Engineer: A glutamine on one helix of our target, glycosyl hydrolase 108 from Comamonadaceae, sits among side chains from the minibinder's first and second helices.

The target sequence is: MSAVAYINELIEREGGYVNDPKDSGGETKFGITLATARAYGYTGPMRDLPHATAQNIYLRRYWVEPKFHLVDEVYPALAECLLDFGVLAGQKTAAAQLQRALNVLNRQQADYDDLEDDGRIGTITLAALRAFLKKRGREGGGVLFGMVVARQSVYLQELAERRPKDEAFQYGWQLNRALGEFLGGKSFLPA

The starting binder is: MRLPKEEFFRIFWRGMRENERRLRRRGVRVSLKKIEKPLRANARRLFRATEGSPEALLAFIAALE

Predicted structure:
């Protein structure tokens, strides 16, 4: 599924304008908070947030800014997994799991140096990914992908029993909306 | 070598059930039933992208820890 198709599906599941006074995240539309919309340059009323603007915000936040579109040029299935993982757990969390997997697989730095696992994909992380795939081929790509899917799957298990006090309301509220559509409508936000 | 789809998924789910038991022993509350849909999607993604690779599946199992 393309990043655009994934994001459009997410926007439709998040629905329209919501302003629940019991929700500390404030008003939203398409799952986007007022604070996020303002940070990305939208200055109008949230009730009027255009679908195309929401799509652009999601693409910038979850696809372009974490550099998953550059991973896509190298390994499309991995980039798709990172997008999905990033919406679930945060894009830095997803990127850090890729960096950690590459570090485990560099043969104690024989093939490339250990990456900082800071969740910031840049030129060094992309070079390591290209070097790994060049050295280890399709089978090695499968091993790397298996490791990343495993971390996402563990995160899903832990999230399903999320402790109320361990989550920030605003960030957890956006994550729970996306997760709710992903997991068939269940909410994991603290009461 | 490529694993048949049924065997690949059987091993995938065995790994997830073993991880559920390990997490429960450490006091983490988990329920595979609550997240069956997205985990099945992960299994299908892994199978399709790796064409049923036993090496990818073993890496998946090892990385659950």
């Amino acid at each position: 599924m393309s990043a655009v198709a994934y994001i459009n599906e997410l926007i439709e599941r998040e629905g329209g304008y919501v302003n629940d006074p019991k929700d500390s995240g404030g008003e939203t539309k398409f799952g986007i908070t007022l604070a996020t919309a303002r940070a990305y340059g939208y200055t109008g009323p949230m009730r009027d947030l255009p679908h195309a603007t929401a799509q652009n915000i999601y693409l910038r936040r979850y696809w372009v800014e974490p550099k998953f579109h550059l991973v896509d040029e190298v390994y499309p299935a991995l980039a798709e997994c990172l997008l999905d993982f990033g919406v679930l757990a945060g894009q830095k969390t997803a990127a850090a799991q890729l960096q950690r997997a590459l570090n485990v697989l560099n043969r104690q730095q024989a093939d490339y140096d250990d990456l900082e696992d800071d969740g910031r994909i840049g030129t060094i992380t992309l070079a390591a990914l290209r070097a790994f795939l060049k050295k280890r081929g399709r089978e090695g790509g499968g091993v790397l992908f298996g490791m990343v899917v495993a971390r996402q799957s563990v995160y899903l298990q832990e999230l399903a029993e999320r402790r109320p006090k361990d989550e920030a309301f605003q960030y957890g509220w956006q994550l729970n909306r996306a997760l709710g559509e992903f997991l068939g409508g269940k909410s994991f936000l603290p009461a | 070598m490529r694993l048949p789809k049924e065997e690949f998924f059987r091993i995938f789910w065995r790994g997830m059930r073993e991880n559920e038991r390990r997490l429960r022993r450490r006091g983490v509350r988990v329920s595979l039933k609550k997240i069956e849909k997205p985990l099945r999607a992960n299994a299908r993604r892994l199978f399709r992208a790796t064409e049923g690779s036993p090496e990818a599946l073993l890496a998946f199992i090892a990385a659950l820890e």

How do they meet?

Analyst: That glutamine is target Gln157, which hydrogen-bonds to binder Asn19. The binder's second helix runs past target Leu156, Ser153 and Phe145, while its third covers target Gly142, Gly146 and Ala150. These structures and their effects on binding, however reasonable, are computed rather than measured. Each trial changes the binder and is compared with the reference, the best design so far.

Engineer: What does Glu20Ile do in the first helix?

Analyst: It is predicted to strengthen binding and becomes the reference. Glutamate only grazes target Gln157, whereas isoleucine rests against it, and binder Met16 gains a backbone hydrogen bond there. Closer packing may help in this setting, although binder Leu32 loses contact with that glutamine.

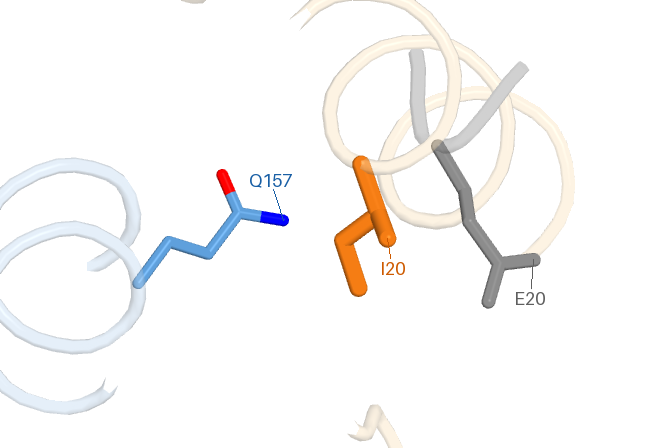
Glu20Ile beside target Gln157, with the old side chain gray, the new one orange and target residues blue. In every panel, a dashed line is a polar contact in that particular model; the description keeps to bonds found in a majority of the models.

Engineer: And Lys34Arg+Asn42Gln+Glu51Asp+Ala63Glu?

Analyst: That is predicted to weaken binding greatly, with no reliable placement of the binder. In the reference, Asn42 hydrogen-bonds to target Ser153, Glu51 pairs with target Arg138, and Ala63 touches target Met147; Lys34 has no steady partner. Several interactions are at risk, so no single change takes the blame.

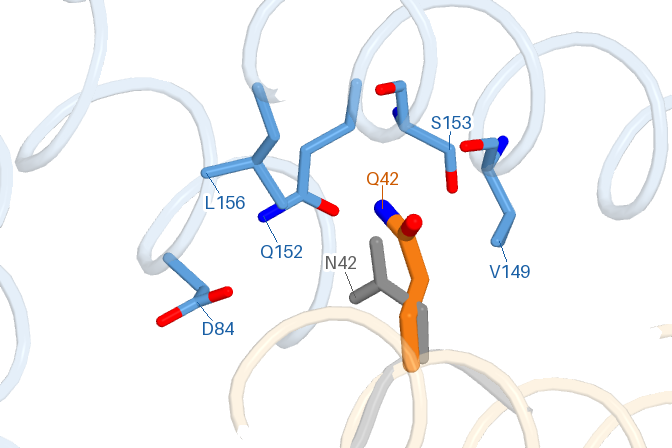
Asn42Gln overlaid on the reference pose, near target Val149, Gln152 and Ser153.

Engineer: How does Ile20His+Leu23Val+Val28Tyr+Asn42Phe fare?

Analyst: Binding is predicted to weaken sharply, and the pose is uncertain. Phenylalanine cannot reproduce Asn42's side-chain hydrogen bond, but the other changes alter residues facing target Gln157 and Glu161, so the cause stays open.

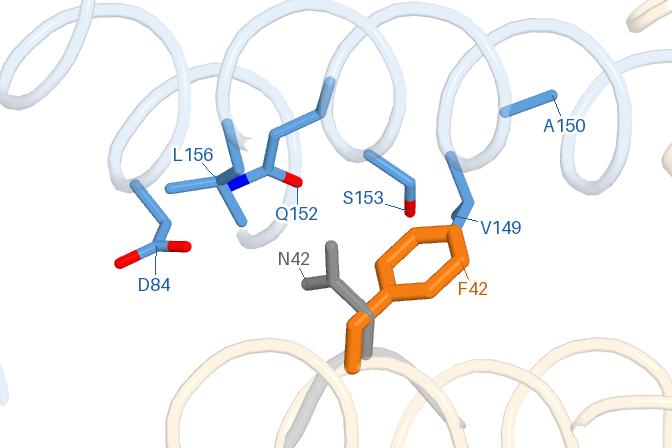
Asn42Phe overlaid on the reference pose, near target Val149 and Ser153.

Engineer: What about Asn42Gln alone?

Analyst: By itself it is predicted to weaken binding severely. No dependable pose emerges. Glutamine keeps the amide but adds a methylene, which may overshoot target Ser153 as the second helix sits in this reference.

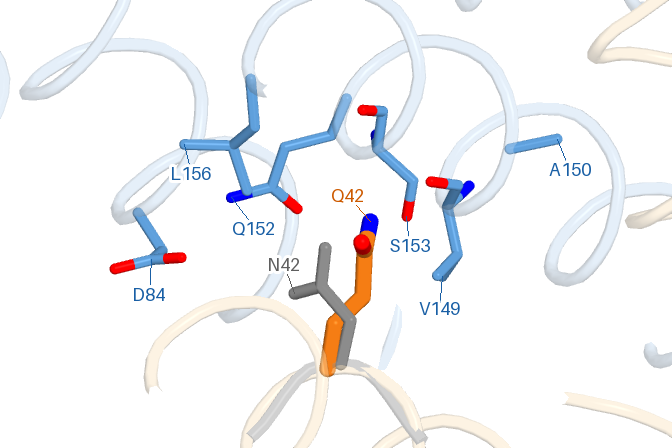
Asn42Gln superimposed on the reference pose, beside target Val149, Ala150 and Ser153.

Engineer: What comes of Met16Val+Ile35Val+Asn42Gln+Ala63Gly?

Analyst: Predicted binding weakens greatly, without a clear pose. Besides carrying Asn42Gln, this variant shortens Met16 against target Ser153, Ile35 against target Leu156, and Ala63 against target Met147. Lost packing could add to the cost.

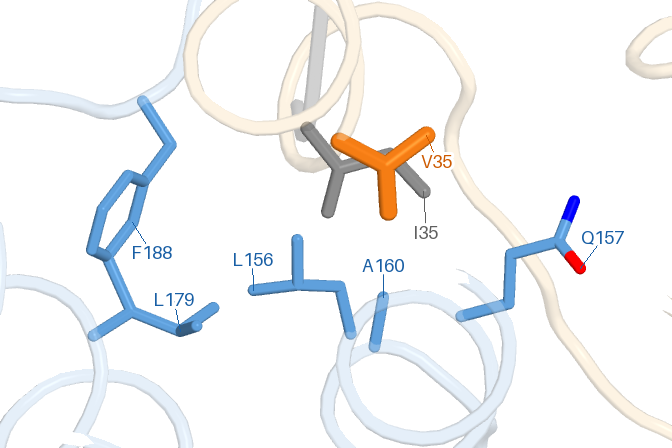
Ile35Val overlaid on the reference pose, near target Leu156, Gln157 and Ala160.

Engineer: And Asn19Ser+Lys33Asn+Ala63Gln+Leu64Ile?

Analyst: This too is predicted to weaken binding greatly, leaving the placement unresolved. Serine may be too short for Asn19's bond to target Gln157. In the third helix, a larger residue at 63 and different branching at 64 might fit poorly against target Met147 and Ala150. Lys33 has no lasting contact to lose.

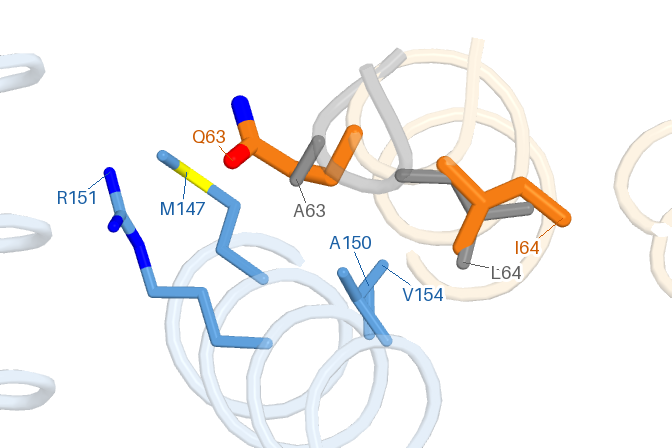
Ala63Gln+Leu64Ile beside target Met147, Ala150, Arg151 and Val154.

Engineer: What does Met16Glu do?

Analyst: It is predicted to weaken binding by a wide margin. Methionine's packing on target Ser153 and Gln157 gives way to hydrogen bonds with both, but the binder shifts. Its Ala63 loses a backbone bond to target Arg151, and its Leu64 and Val30 leave target Val154 and Glu161, respectively. Here the new bonds apparently fail to repay those losses.

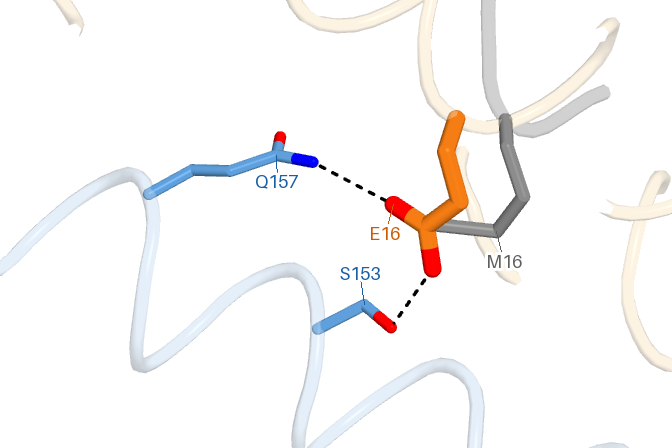
Met16Glu beside target Ser153 and Gln157.

Engineer: How about Leu23Tyr+Leu39Glu+Glu55Gln+Glu65Asp?

Analyst: The set is predicted to weaken binding sharply, and gives no trustworthy pose. Binder Leu39 lies against target Ser153 and Leu156, where burying a charge is probably costly. Glu55Gln removes a negative charge near target Glu139, but any benefit is hidden in the combination.

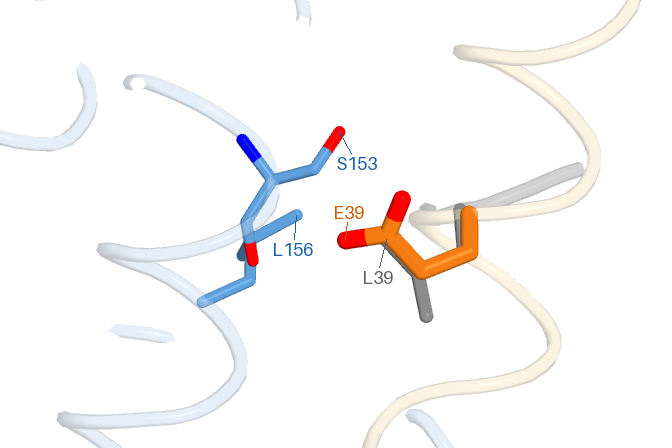
Leu39Glu overlaid on the reference pose, beside target Ser153 and Leu156.

Engineer: What happens with Ala63Gly alone?

Analyst: Predicted binding weakens greatly. Alanine touches target Met147 and makes a backbone hydrogen bond to target Arg151; glycine merely skims the surface. The pose moves, and packing on target Gln157 and Glu161 also suffers. The methyl group probably helps seat the third helix, which glycine may also make more flexible.

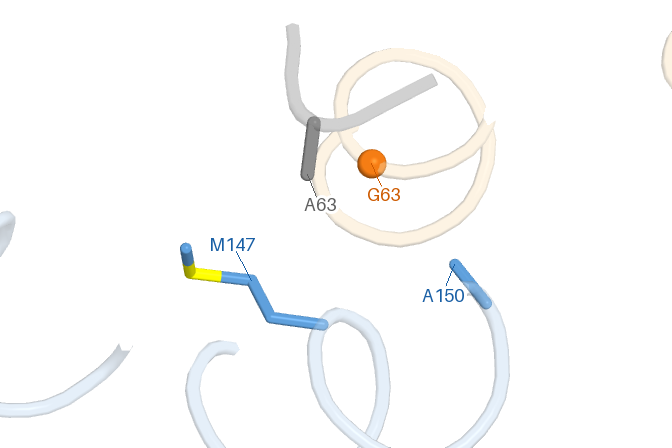
Ala63Gly beside target Met147 and Ala150.

Engineer: And Met16Glu+Asn19Leu+Ile35Val+Asn42Gln?

Analyst: Together they are predicted to strengthen binding, and all enter the reference. In a shifted pose, Gln42 trades the bond to target Ser153 for hydrogen bonds to target Gln152 and the backbone of target Cys81. Glu16 bonds to target Ser153 and Gln157. Leu19 gives up asparagine's bond to lie against target Val154, while Val35 keeps only its contact with target Gln157. Binder Phe12 and Pro38 gain packing, though Ala63 loses its backbone bond.

Met16Glu and Asn42Gln each do harm alone, so their value depends on context. Perhaps Glu16 takes over target Ser153 while the shift accommodates the longer Gln42, but no change can be credited separately.

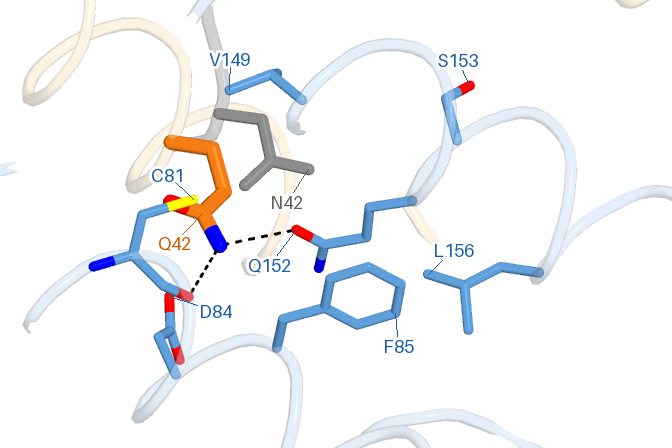
Asn42Gln among target Cys81, Val149, Gln152 and Ser153.

Engineer: What does Ile20Glu do on that background?

Analyst: The reversal is predicted to strengthen binding and is carried forward. Isoleucine's packing becomes a backbone hydrogen bond with target Gln157. As the pose adjusts, binder Glu16 gains a backbone bond to that glutamine, Leu32 regains contact with it, and Val35 loses it. The preference at 20 seems to depend on its neighbors.

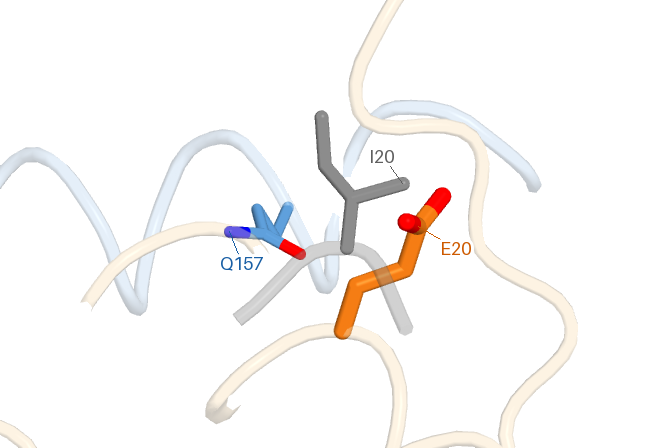
Ile20Glu beside target Gln157.

Engineer: What about Gln42Arg?

Analyst: It is predicted to weaken binding severely, with no settled pose. Glutamine fits among target Cys81, Val149 and Gln152, and its amide can both donate and accept hydrogen bonds. Arginine is longer and charged, and its side chain only donates, which probably suits this space poorly.

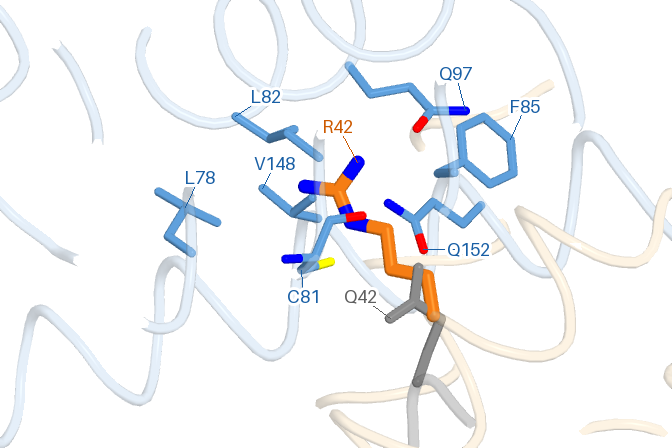
Gln42Arg overlaid on the reference pose, near target Cys81, Phe85 and Gln152.

Engineer: And Ala49Pro?

Analyst: Binding is predicted to weaken greatly, and the binder cannot be placed reliably. Alanine rests on target Phe145 from the second helix. Proline lacks the backbone hydrogen that helical bonding needs, so it may distort this stretch.

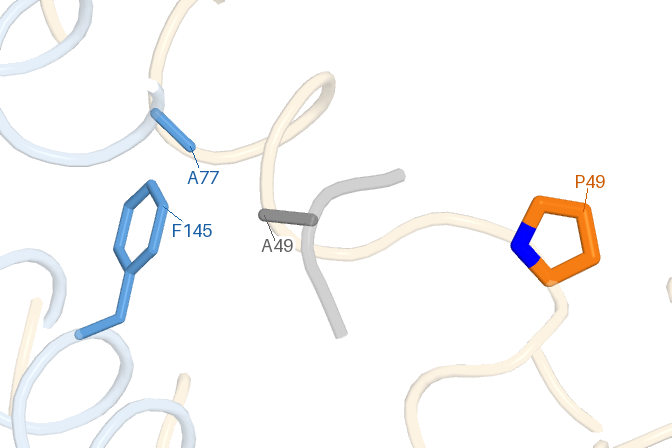
Ala49Pro overlaid on the reference pose, beside target Ala77 and Phe145.

Engineer: How does Val30Glu+Leu39Phe+Ala41Leu+Ala56Glu fare?

Analyst: It is predicted to weaken binding sharply, with the pose in doubt. Binder Ala56 sits against target Gly142, probably leaving little room for glutamate. The other changes add charge near target Gln157 and bulk near target Leu156 and Asp84; any could contribute.

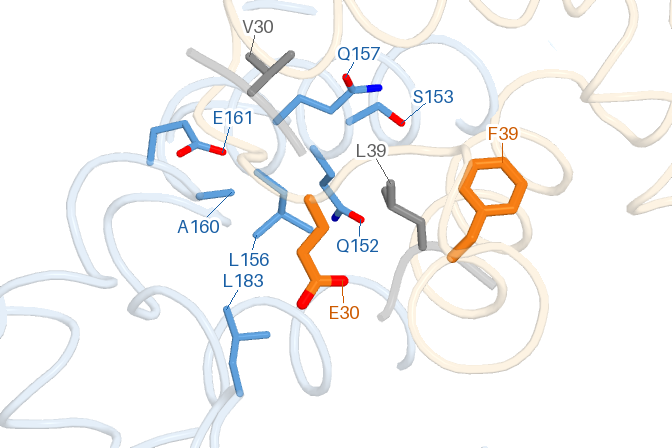
Val30Glu+Leu39Phe overlaid on the reference pose, near target Ser153, Leu156, Gln157 and Glu161.

Engineer: What of Arg29Leu+Pro38His+Leu39Asn+Glu55Gln?

Analyst: Predicted binding weakens greatly, and no convincing pose appears. Leucine cannot keep Arg29's salt bridge to target Glu161. Pro38 and Leu39 both cover target Leu156, so polar replacements may match that greasy surface badly. The effect of Glu55Gln again cannot be separated.

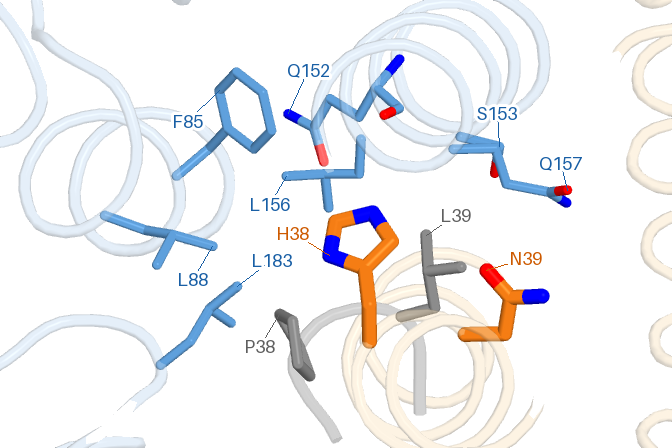
Pro38His+Leu39Asn overlaid on the reference pose, near target Leu88, Ser153 and Leu156.

Engineer: What does Val30Phe do in the loop?

Analyst: It is predicted to weaken binding by a large margin. Phenylalanine keeps valine's contact with target Gln157 and adds target Ala160, while the pose shifts and binder Glu51 gains a salt bridge to target Arg138. These contacts do not explain the loss.

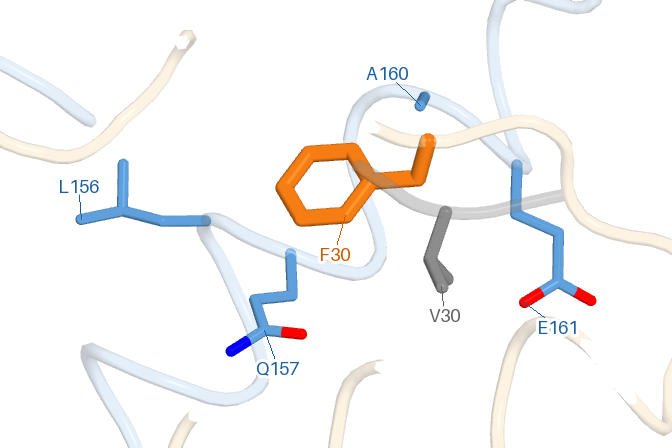
Val30Phe beside target Leu156, Gln157, Ala160 and Glu161.

Engineer: And Val28Pro+Leu39Pro+Arg44Tyr+Arg45Tyr?

Analyst: That combination is predicted to weaken binding severely, with no credible placement. Tyrosine cannot replace Arg45's salt bridges to target Glu80 and Asp84, and proline at 39 may kink the second helix. Val28 and Arg44 have little contact to lose, though no change is isolated.

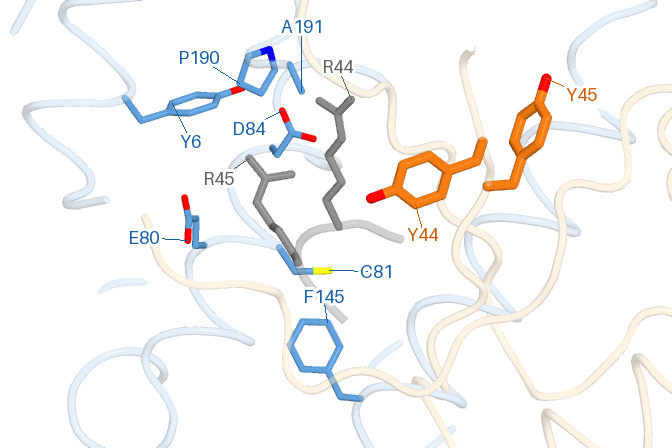
Arg44Tyr+Arg45Tyr overlaid on the reference pose, near target Glu80, Asp84 and Ala191.

Engineer: Which design is best overall?

Analyst: The one carrying Met16Glu+Asn19Leu+Ile35Val+Asn42Gln, with position 20 back at its original glutamate. It is predicted to bind far more strongly than the start, and its interface is modelled with confidence.

Its sequence is: MRLPKEEFFRIFWRGERELERRLRRRGVRVSLKKVEKPLRAQARRLFRATEGSPEALLAFIAALE

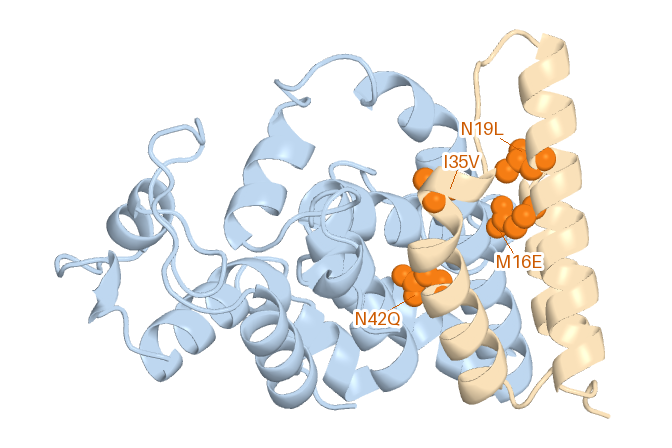
The whole final complex, with the target pale blue, the binder pale orange and side chains that differ from the start as orange spheres.

Engineer: So what does this target want from a binder?

Analyst: The predictions favor well-placed polar groups surrounded by close nonpolar packing. Binder Glu16 bonds to target Ser153 and Gln157, and binder Gln42 to target Cys81 and Gln152, but these are favored as a set with Leu19 and Val35, and then with glutamate at 20. Binder Arg45 and Arg29 supply positive charge for the target's acidic residues, though neither is changed alone.

For packing, the favored design keeps Pro38 and Leu39 over target Leu156, Phe60 over target Gly146, Val149 and Ala150, and small alanines at 49, 56 and 63. Single changes argue against arginine at 42, proline at 49, glycine at 63 and phenylalanine at 30. Combined changes suggest, less firmly, avoiding polar residues at 39 and bulk at 56 or 63. Above all, the predictions favor choosing the first and second helices' side chains together, since a change that is costly alone can belong to a better interface.